Interviewer: Which surface of the target does the binder cover?

Designer: The target is an isochorismatase from Thiopseudomonas alkaliphila. The binder, a nanobody, lies across an exposed loop and neighbouring strands and helices. The structures are predictions, and every verdict on binding is computed from them rather than measured.

Interviewer: The target sequence is: MLMTAEQSLLLLIDMQDKLVAAVDQPQQLVANCQWLLKLSQLLKVPIAATEQYAKGIGPTVAALQPYLEQVTVVDKTVFSCLASADFSQHYPLAQYQQFVLCGIEAHACILQTALQLLAQNKQVFVVVDSISARQPQDTHYALQRMQQQGAVLVTKEMVGFEWLRDAKHPAFKTFSQEFLR

The starting nanobody is: QVQLQESGGGLVQPGGSLRLSCAASGLTISRHAMGWFRQAPGKEREFVAMIGRTGGTTDYADSVKGRFTISRDNGKNTVYLQMDSLKPEDTAVYYCAAHKYAGRPVTDPEYYDSWGQGTQVTVSS

The predicted pose of the binder on its target:
Amino acid sequence: MLMTAEQSLLLLIDMQDKLVAAVDQPQQLVANCQWLLKLSQLLKVPIAATEQYAKGIGPTVAALQPYLEQVTVVDKTVFSCLASADFSQHYPLAQYQQFVLCGIEAHACILQTALQLLAQNKQVFVVVDSISARQPQDTHYALQRMQQQGAVLVTKEMVGFEWLRDAKHPAFKTFSQEFLR
Amino acid sequence: QVQLQESGGGLVQPGGSLRLSCAASGLTISRHAMGWFRQAPGKEREFVAMIGRTGGTTDYADSVKGRFTISRDNGKNTVYLQMDSLKPEDTAVYYCAAHKYAGRPVTDPEYYDSWGQGTQVTVSS
């Protein structure tokens, strides 16, 4: 089934400086997450963001902060976003049917969030070029497990084309010129 | 326990200036976009200004653009509203609040919570 802009929430998980520095391909990860945040702003898709124990680990990477100015950034110590009462208060599940996941780590906060969303009968799309972990093997098996449980594996460009649906969409020219280089 | 406390209101003549403050406790304002709203007697609460989490983005109601400036000091957990060139139409109780939903309009009070008690601004006619 296809992603729709009207039913989607983009969920940016734990893209904090100290965590990102340790994952596989951190610069490409940040660039792809930034690409998704820009896309969400262009198409008016809601953005949710989380940080893991920010007092100890620190803030989200500076390159992403400009896109989070109007986003409540939820601090959590649990790994699944759904296990956080603060997350549920700010991002009620009833308001969204499709969850588009990016961030880190693939086998920890991403995996647990994805599986709990699926258990709540939500559609989960994992943006595979916009997630990472310290070890590529953890990413590999996390993706396999999420897919076996019903998550849909997508790339960032699939997200863009599915939200737009039509080359006649008012934003398509901007998408083509600024995102498809 | 979340508390937002507005201060700095008062009586002023047309053309005058006031600076409102909104001090937060129990809430880390650096995690939220923050807004100022106002309510005149017999009217609904209306949007005045919004400032993003770090101050990188601001928005203003058309009626106050060029006259009002929103700012924040996250180190002091405080938001400010500098009001210049005040008009009688600016008379209202001014409230600050934290924006609660990403992707929802920052101009709609329904998507804010953690409201303060308000501070009265009166511009004599």
């Amino acid at each position: 089934m296809l992603m729709t802009a009207e039913q989607s929430l983009l969920l940016l998980i734990d893209m904090q400086d100290k965590l990102v520095a340790a994952v596989d391909q951190p610069q490409q990860l940040v660039a792809n997450c930034q690409w998704l945040l820009k896309l969400s702003q262009l198409l008016k898709v809601p953005i949710a963001a989380t940080e893991q124990y920010a007092k100890g680990i620190g803030p989200t990477v500076a390159a992403l902060q400009p896109y989070l100015e109007q986003v409540t950034v939820v601090d959590k110590t649990v790994f699944s976003c759904l296990a956080s009462a603060d997350f549920s208060q700010h991002y009620p599940l009833a308001q969204y049917q499709q969850f588009v996941l990016c961030g880190i780590e693939a086998h920890a906060c991403i995996l647990q969030t994805a599986l709990q969303l699926l258990a709540q009968n939500k559609q989960v799309f994992v943006v595979v070029d916009s997630i990472s972990a310290r070890q590529p093997q953890d990413t590999h098996y996390a993706l396999q497990r999420m897919q076996q449980q019903g998550a849909v594996l997508v790339t960032k460009e699939m997200v863009g084309f599915e939200w737009l649906r039509d080359a006649k969409h008012p934003a398509f020219k901007t998408f083509s010129q600024e995102f498809l280089r | 326990q979340v508390q937002l406390q507005e201060s700095g209101g008062g009586l002023v003549q047309p053309g005058g200036s006031l600076r409102l403050s909104c001090a937060a406790s129990g809430l880390t304002i650096s995690r939220h976009a923050m807004g100022w709203f106002r309510q005149a007697p017999g009217k609904e609460r209306e949007f005045v200004a919004m400032i993003g989490r770090t101050g990188g983005t601001t928005d203003y109601a058309d009626s106050v653009k060029g006259r009002f400036t929103i700012s924040r000091d996250n180190g002091k957990n405080t938001v400010y509203l500098q009001m210049d060139s005040l008009k009688p139409e600016d008379t209202a109780v001014y409230y600050c609040a934290a924006h609660k939903y990403a992707g929802r309009p920052v101009t709609d009070p329904e998507y804010y919570d953690s409201w303060g008690q308000g501070t009265q601004v009166t511009v004599s006619s």

Numbering runs sequentially along each chain, with no antibody scheme. Where do its loops sit?

Designer: In CDR1, Arg31 forms a salt bridge with the target's Glu51. CDR2 gathers around the target's Glu69, and CDR3 reaches its Ile47, Val71 and Thr72. Each mutant of the nanobody is compared with the parent, the best design up to that point.

Interviewer: Take glycine 56 to arginine, threonine 57 to serine and alanine 102 to serine.

Designer: Computed binding is essentially unchanged, so the parent stays. In CDR2, Arg56 adds side-chain contact with the target's Glu69, and Ser57 rests against it as threonine does. In CDR3, Ser102 gains a hydrogen bond to the target's Ile47 backbone but loses contact with Tyr91.

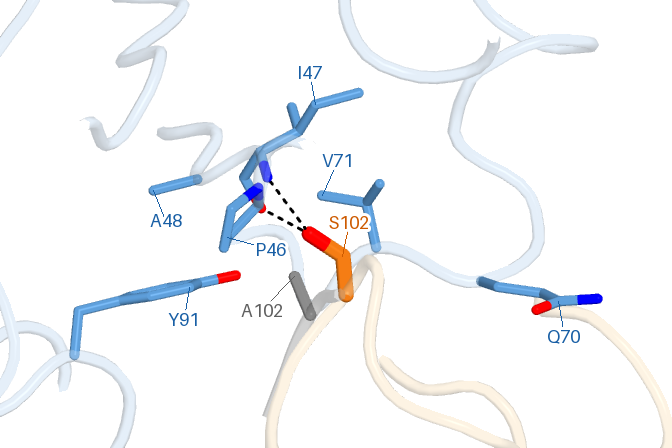
Alanine 102 to serine near the target's Ile47, Val71 and Tyr91, with the old side chain gray, the new one orange and target residues blue. Only one of the repeated predictions is pictured each time, with dashes for its possible hydrogen bonds; only those that persist from model to model count as bonds in the text.

Interviewer: What about glycine 52 to leucine?

Designer: That is a large predicted loss. Gly52 in CDR2 only grazes the target's Glu69, and with leucine there the complex cannot be placed reliably. The loop probably lacks room for the side chain, or needs glycine's backbone freedom.

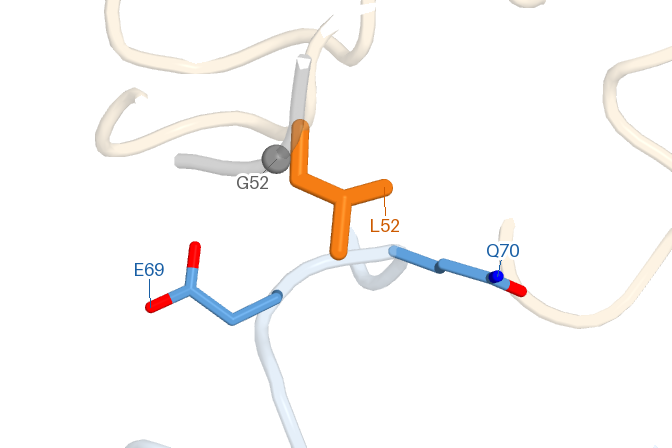
Glycine 52 to leucine beside the target's Glu69 and Gln70.

Interviewer: And threonine 54 to arginine, glycine 56 to arginine and lysine 100 to serine?

Designer: This mutant is predicted to improve binding and becomes the parent. Arg54 trades threonine's side-chain contacts with the target's Glu69 for contact with Gln65, keeping its backbone hydrogen bond. Arg56 lies against Glu69. In CDR3, Ser100 hydrogen-bonds to the target's His90, which lysine hardly reaches. Positive charge near a glutamate may help, but no edit can be credited separately.

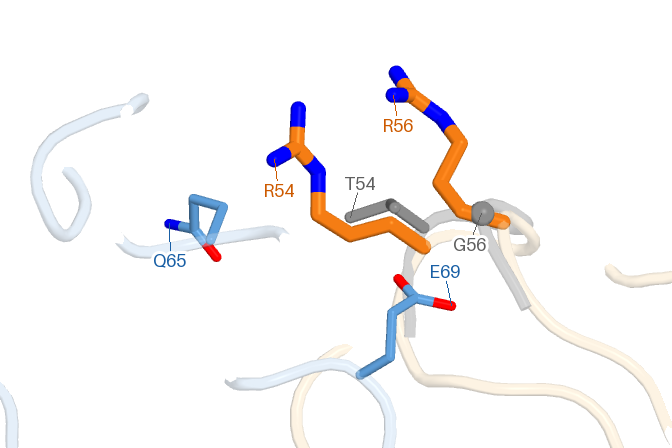
Threonine 54 to arginine and glycine 56 to arginine, with the target's Gln65 and Glu69.

Interviewer: How does alanine 102 to glutamate fare?

Designer: Computed binding goes down sharply. Glutamate meets the same target residues as alanine, Ile47 and Val71. Both are hydrophobic, so the likely cost is stripping water from a charge that finds no partner.

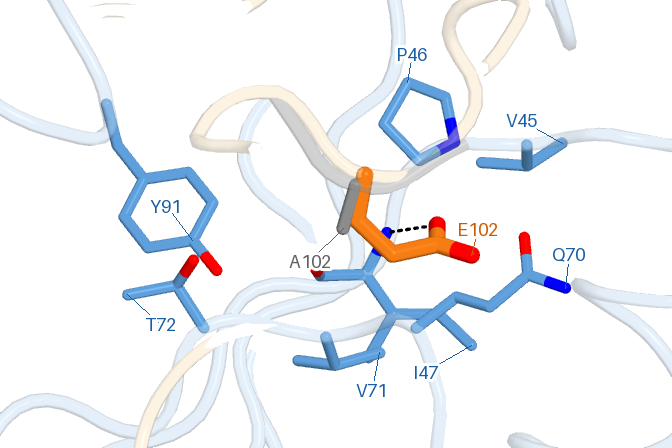
Alanine 102 to glutamate by the target's Ile47 and Val71.

Interviewer: Consider alanine 33 to aspartate, glycine 52 to aspartate and tyrosine 101 to isoleucine.

Designer: They are expected to reduce affinity greatly, and no dependable binding arrangement emerges. In the parent, Ala33 and Gly52 skim the target's Glu69, while Tyr101 contacts its His90 and Pro92. Aspartates could repel that glutamate, and position 52 again loses its glycine, but the causes are entangled.

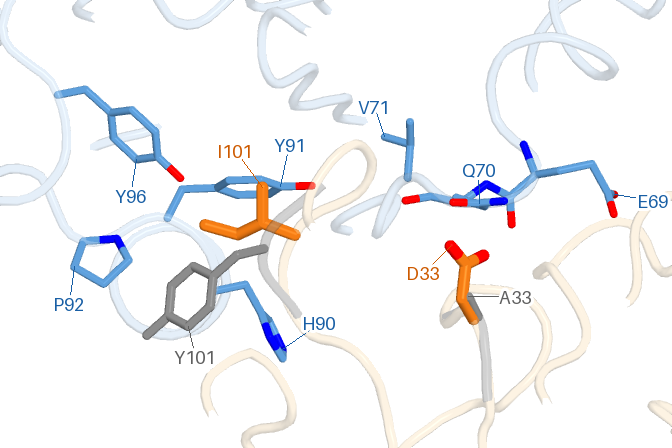
Tyrosine 101 to isoleucine and alanine 33 to aspartate, laid onto the parent's pose near the target's Glu69, His90 and Pro92.

Interviewer: And tyrosine 101 to isoleucine alone?

Designer: Predicted binding holds level, and the parent stands. Isoleucine leaves the target's His90 and Pro92 for Pro46, and the binder's Ser100 loses its hydrogen bond to His90. That tolerance points to the aspartates as the previous mutant's problem.

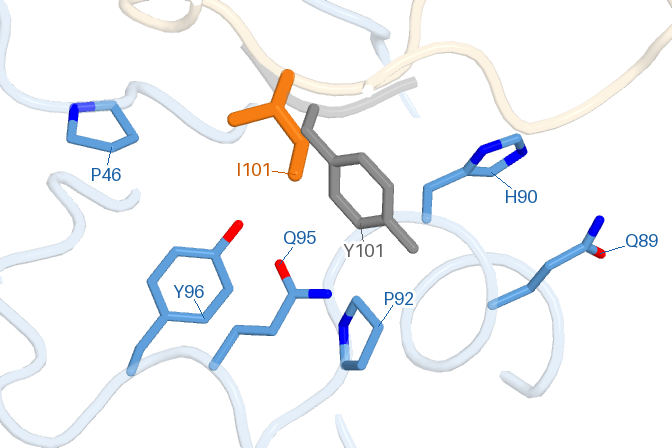
Tyrosine 101 to isoleucine among the target's Pro46, His90 and Pro92.

Interviewer: What of serine 100 to threonine, alanine 102 to serine and arginine 104 to leucine?

Designer: The mutant is expected to be a much weaker binder. Thr100 keeps the hydrogen bond to the target's His90, and Ser102 adds one to the Ile47 backbone. Leu104, also in CDR3, loses arginine's faint contact with the target's Gln95 and Tyr96. These small shifts don't explain so large a drop.

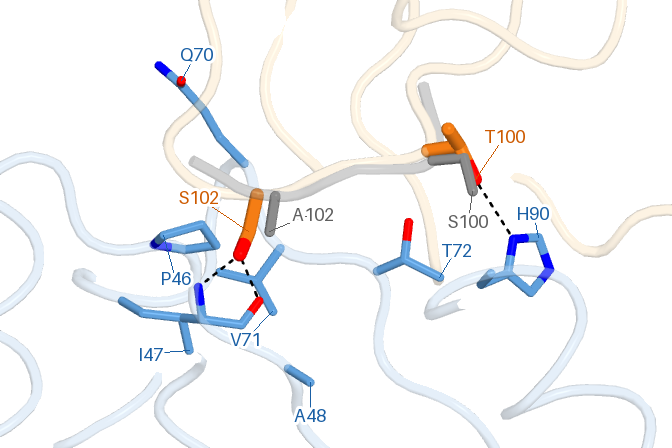
Alanine 102 to serine and serine 100 to threonine, with the target's Ile47, Val71 and His90.

Interviewer: Now threonine 28 to aspartate, histidine 99 to tyrosine and alanine 102 to serine.

Designer: A predicted gain, and all three edits pass into the new parent. Tyr99 in CDR3 keeps histidine's backbone hydrogen bond to the target's Thr72 and adds contact with Gln70. Ser102 again bonds to the Ile47 backbone, a plausible use for a small hydroxyl beside hydrophobic residues. Position 28 in CDR1 has no consistent target contact before or after. Which edit helps is unresolved.

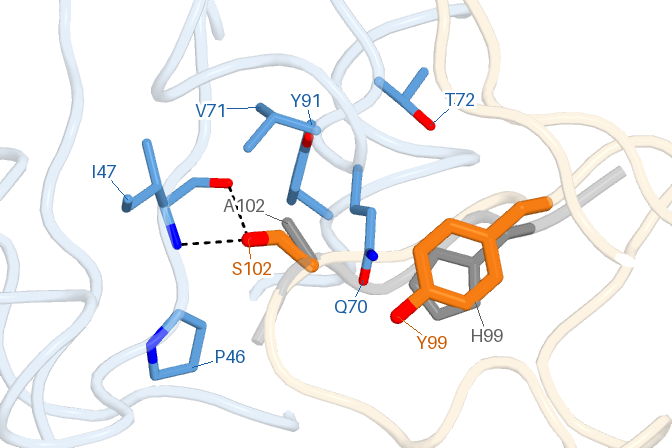
Alanine 102 to serine and histidine 99 to tyrosine, near the target's Ile47, Gln70 and Thr72.

Interviewer: What happens with arginine 54 to threonine, tyrosine 99 to phenylalanine and arginine 104 to leucine?

Designer: Computed binding falls steeply. Thr54 gives up the target's Gln65 for closer contact with Glu69, Phe99 keeps tyrosine's contacts, and Leu104 shifts to the target's Lys44. The contacts offer no clear cause. Leu104 is common to this loss and an earlier one, which makes it a suspect, though it is never isolated.

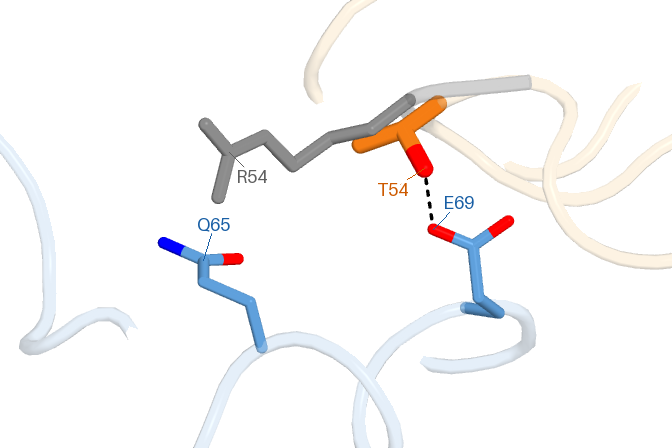
Arginine 54 to threonine by the target's Gln65 and Glu69.

Interviewer: How about valine 106 to serine?

Designer: It makes no real difference to predicted binding and is not kept. Valine in CDR3 leans on the target's Gln70, whereas serine scarcely reaches it, so that contact seems to contribute little.

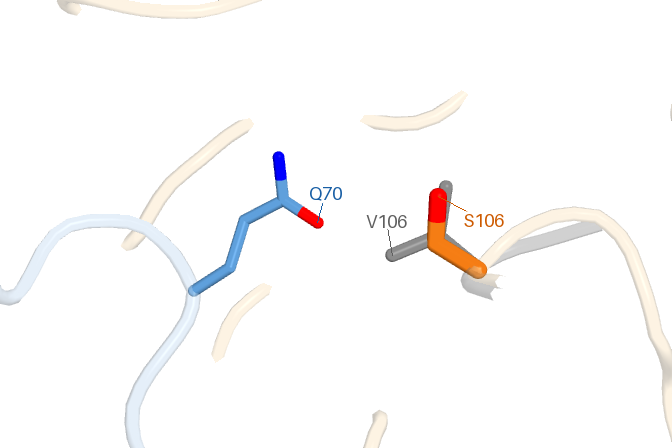
Valine 106 to serine beside the target's Gln70.

Interviewer: And arginine 56 to asparagine, serine 102 to tyrosine and valine 106 to isoleucine?

Designer: Together they are predicted to impair binding. Asn56 keeps the contacts with the target's Glu69 but lacks the positive charge, and Ile106 loosens from Gln70. Tyr102 spreads onto the target's Pro46 and Gln70 while losing the hydrogen bond to Ile47. That lost bond or the lost charge could be responsible.

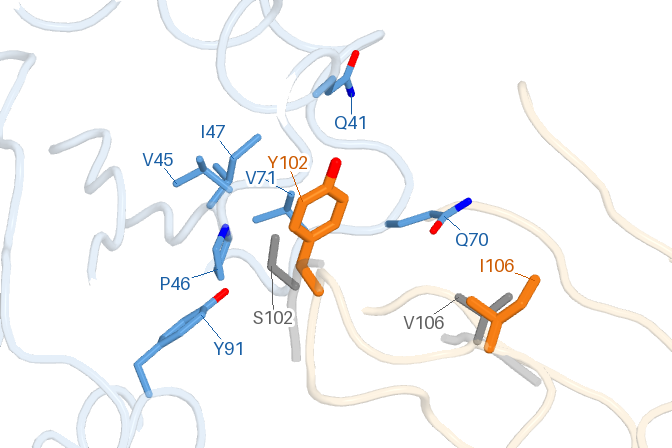
Serine 102 to tyrosine and valine 106 to isoleucine, with the target's Pro46, Ile47, Gln70 and Val71.

Interviewer: Take arginine 54 to threonine, serine 100 to glycine and tyrosine 101 to isoleucine.

Designer: Expected affinity hardly moves, so the parent remains. Thr54 again swaps the target's Gln65 for a side-chain hydrogen bond to Glu69. Gly100 gains a backbone hydrogen bond to the target's Thr72, and Ile101, like the tyrosine in this parent, makes only glancing contacts. Arg54 therefore looks replaceable, at least in this company.

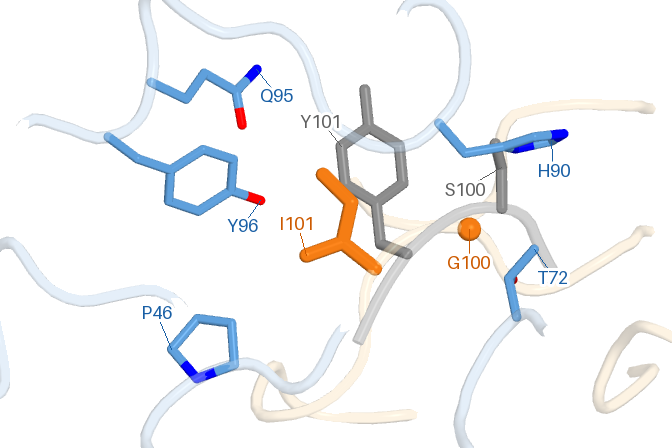
Tyrosine 101 to isoleucine and serine 100 to glycine, near the target's Pro46, Thr72 and His90.

Interviewer: What does tyrosine 101 to phenylalanine do?

Designer: The prediction is a draw, and tyrosine stays. Phenylalanine settles against the target's His90 and Pro92, while the binder's Val106 slips off Gln70. The tyrosine hydroxyl appears dispensable.

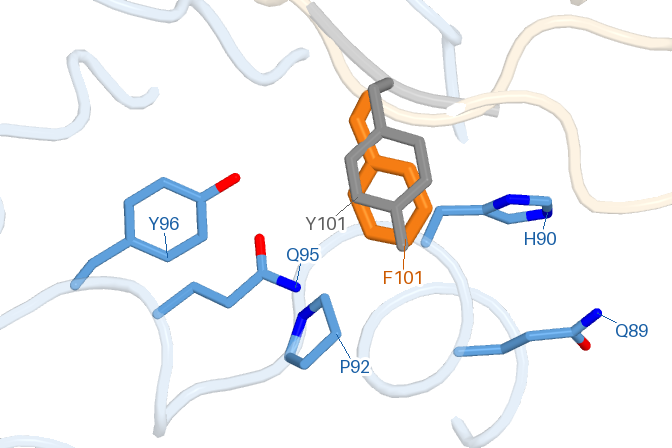
Tyrosine 101 to phenylalanine by the target's His90 and Pro92.

Interviewer: And aspartate 113 to leucine?

Designer: It is expected to enhance affinity, and this mutant becomes the parent. Aspartate, late in CDR3, only brushes the target's Gln89 and His90, whereas leucine sits against Gln89. The edit stands alone, so the credit is its own. A nonpolar side chain probably covers that helix surface more cheaply than a charge that must shed water.

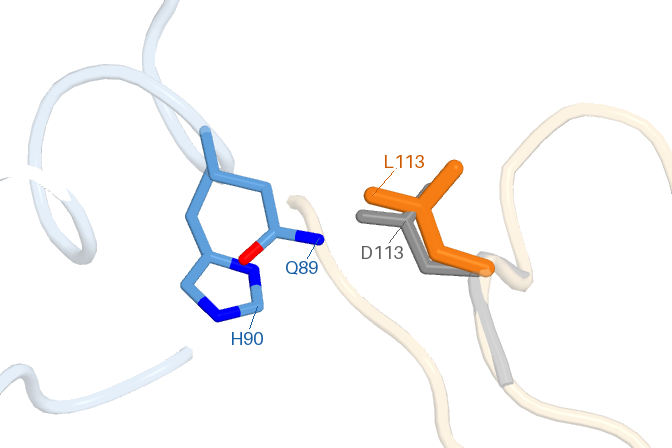
Aspartate 113 to leucine beside the target's Gln89 and His90.

Interviewer: What about arginine 53 to tryptophan?

Designer: The predicted loss is large. Arg53 in CDR2 hydrogen-bonds to the target's Gln65 and lies along Glu69 and Val73. Tryptophan keeps the latter contacts and bonds to the Leu68 backbone, but loses the Gln65 bond and the charge. The binder's Thr57, Ser100 and Tyr101 also lose backbone hydrogen bonds, suggesting that the bulky ring unsettles the wider interface.

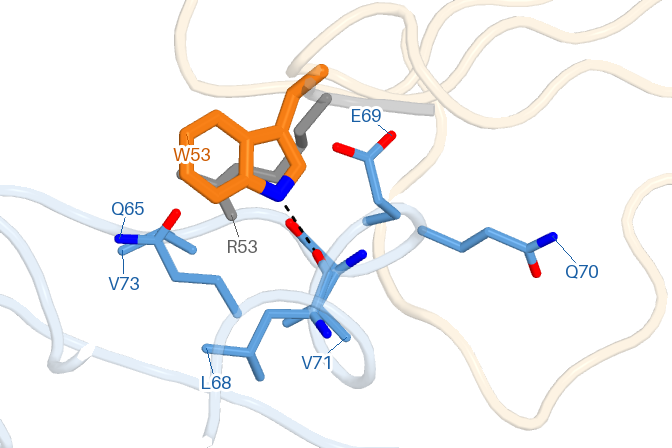
Arginine 53 to tryptophan among the target's Gln65, Leu68, Glu69 and Val73.

Interviewer: Consider arginine 53 to phenylalanine, tyrosine 101 to arginine and valine 106 to alanine.

Designer: This is expected to be a far weaker binder, with no trustworthy placement on the target. In the parent, Tyr101 bonds through its backbone to the target's Thr72 and touches Pro92, while Val106 is marginal. Losing Arg53 again is a plausible cause, though Arg101 may contribute.

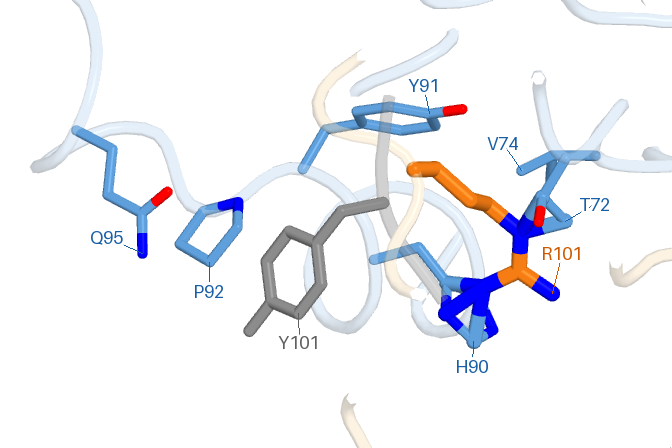
Tyrosine 101 to arginine near the target's Thr72, His90 and Pro92.

Interviewer: And arginine 31 to lysine, histidine 32 to tyrosine and glycine 52 to histidine?

Designer: Computed binding drops heavily, and the modelled arrangement is again uncertain. Arg31 pairs with the target's Glu51 and hydrogen-bonds to the Val73 backbone, a network lysine may not reproduce. His32 makes only light contact. Replacing Gly52 could suffice for the loss, so this says little about the CDR1 edits.

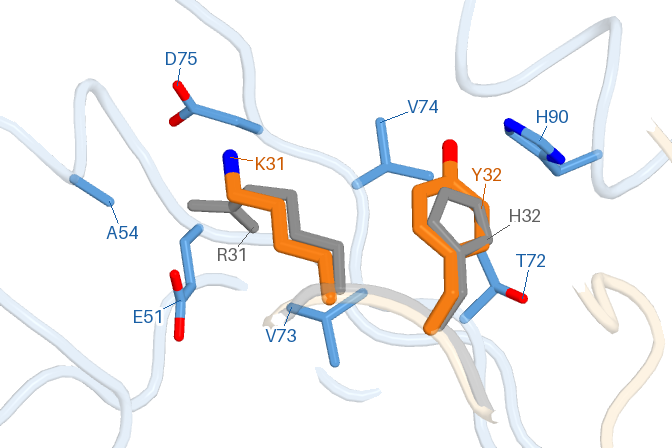
Arginine 31 to lysine and histidine 32 to tyrosine, laid onto the parent's pose by the target's Glu51, Thr72 and Val73.

Interviewer: How does threonine 57 to histidine fare?

Designer: Predicted binding stays much as it is, and so does the parent. Histidine preserves the backbone hydrogen bond and contact with the target's Glu69, although the binder's Gly55 loses its own bond there. Side-chain identity seems secondary at position 57.

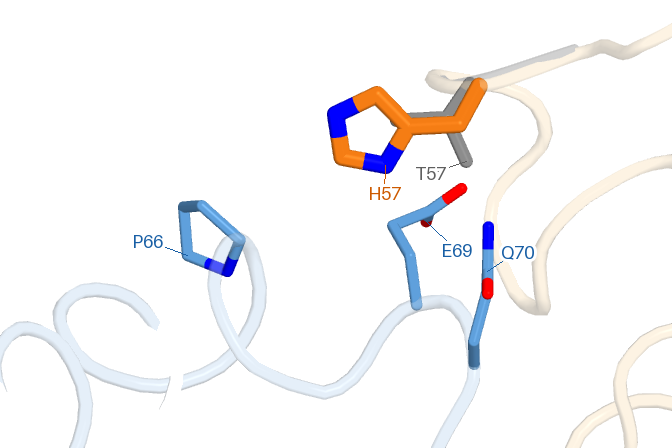
Threonine 57 to histidine near the target's Pro66 and Glu69.

Interviewer: Which design is best overall?

Designer: The mutant that introduces Leu113, which also carries Asp28, Arg54, Arg56, Tyr99, Ser100 and Ser102. It is predicted to bind far better than the start, with a confidently modelled interface.

Its sequence is: QVQLQESGGGLVQPGGSLRLSCAASGLDISRHAMGWFRQAPGKEREFVAMIGRRGRTTDYADSVKGRFTISRDNGKNTVYLQMDSLKPEDTAVYYCAAYSYSGRPVTDPEYYLSWGQGTQVTVSS

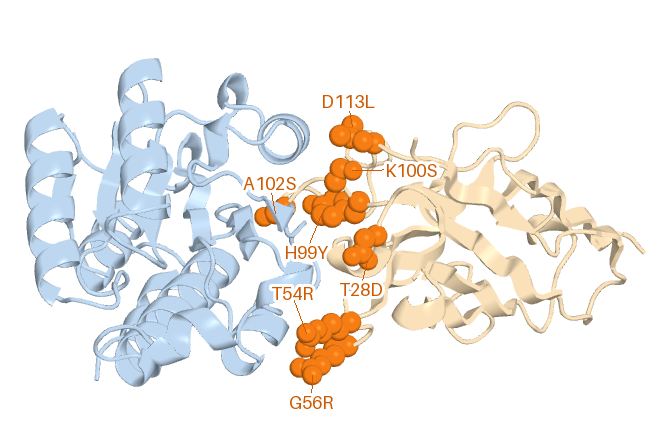
The final complex, with the target pale blue, the binder pale orange and side chains that differ from the start as orange spheres.

Interviewer: So what does this target want from a binder?

Designer: The predictions favor a CDR2 that cradles the target's Glu69 with backbone hydrogen bonds, keeping glycine at 52 and arginine at 53. Arginines at 54 and 56 suit this patch without being shown to be essential. Arg31 links to the target's Glu51 and Val73, though its importance is not tested alone.

In CDR3, they favor backbone bonds to the target's Thr72, a small uncharged residue at 102 against its Ile47 and Val71, and leucine at 113 against its Gln89. Binder positions 57, 101 and 106 tolerate some variety. They disfavor replacing Gly52, aromatic rings at 53, negative charge at 102 and, less certainly, leucine at 104.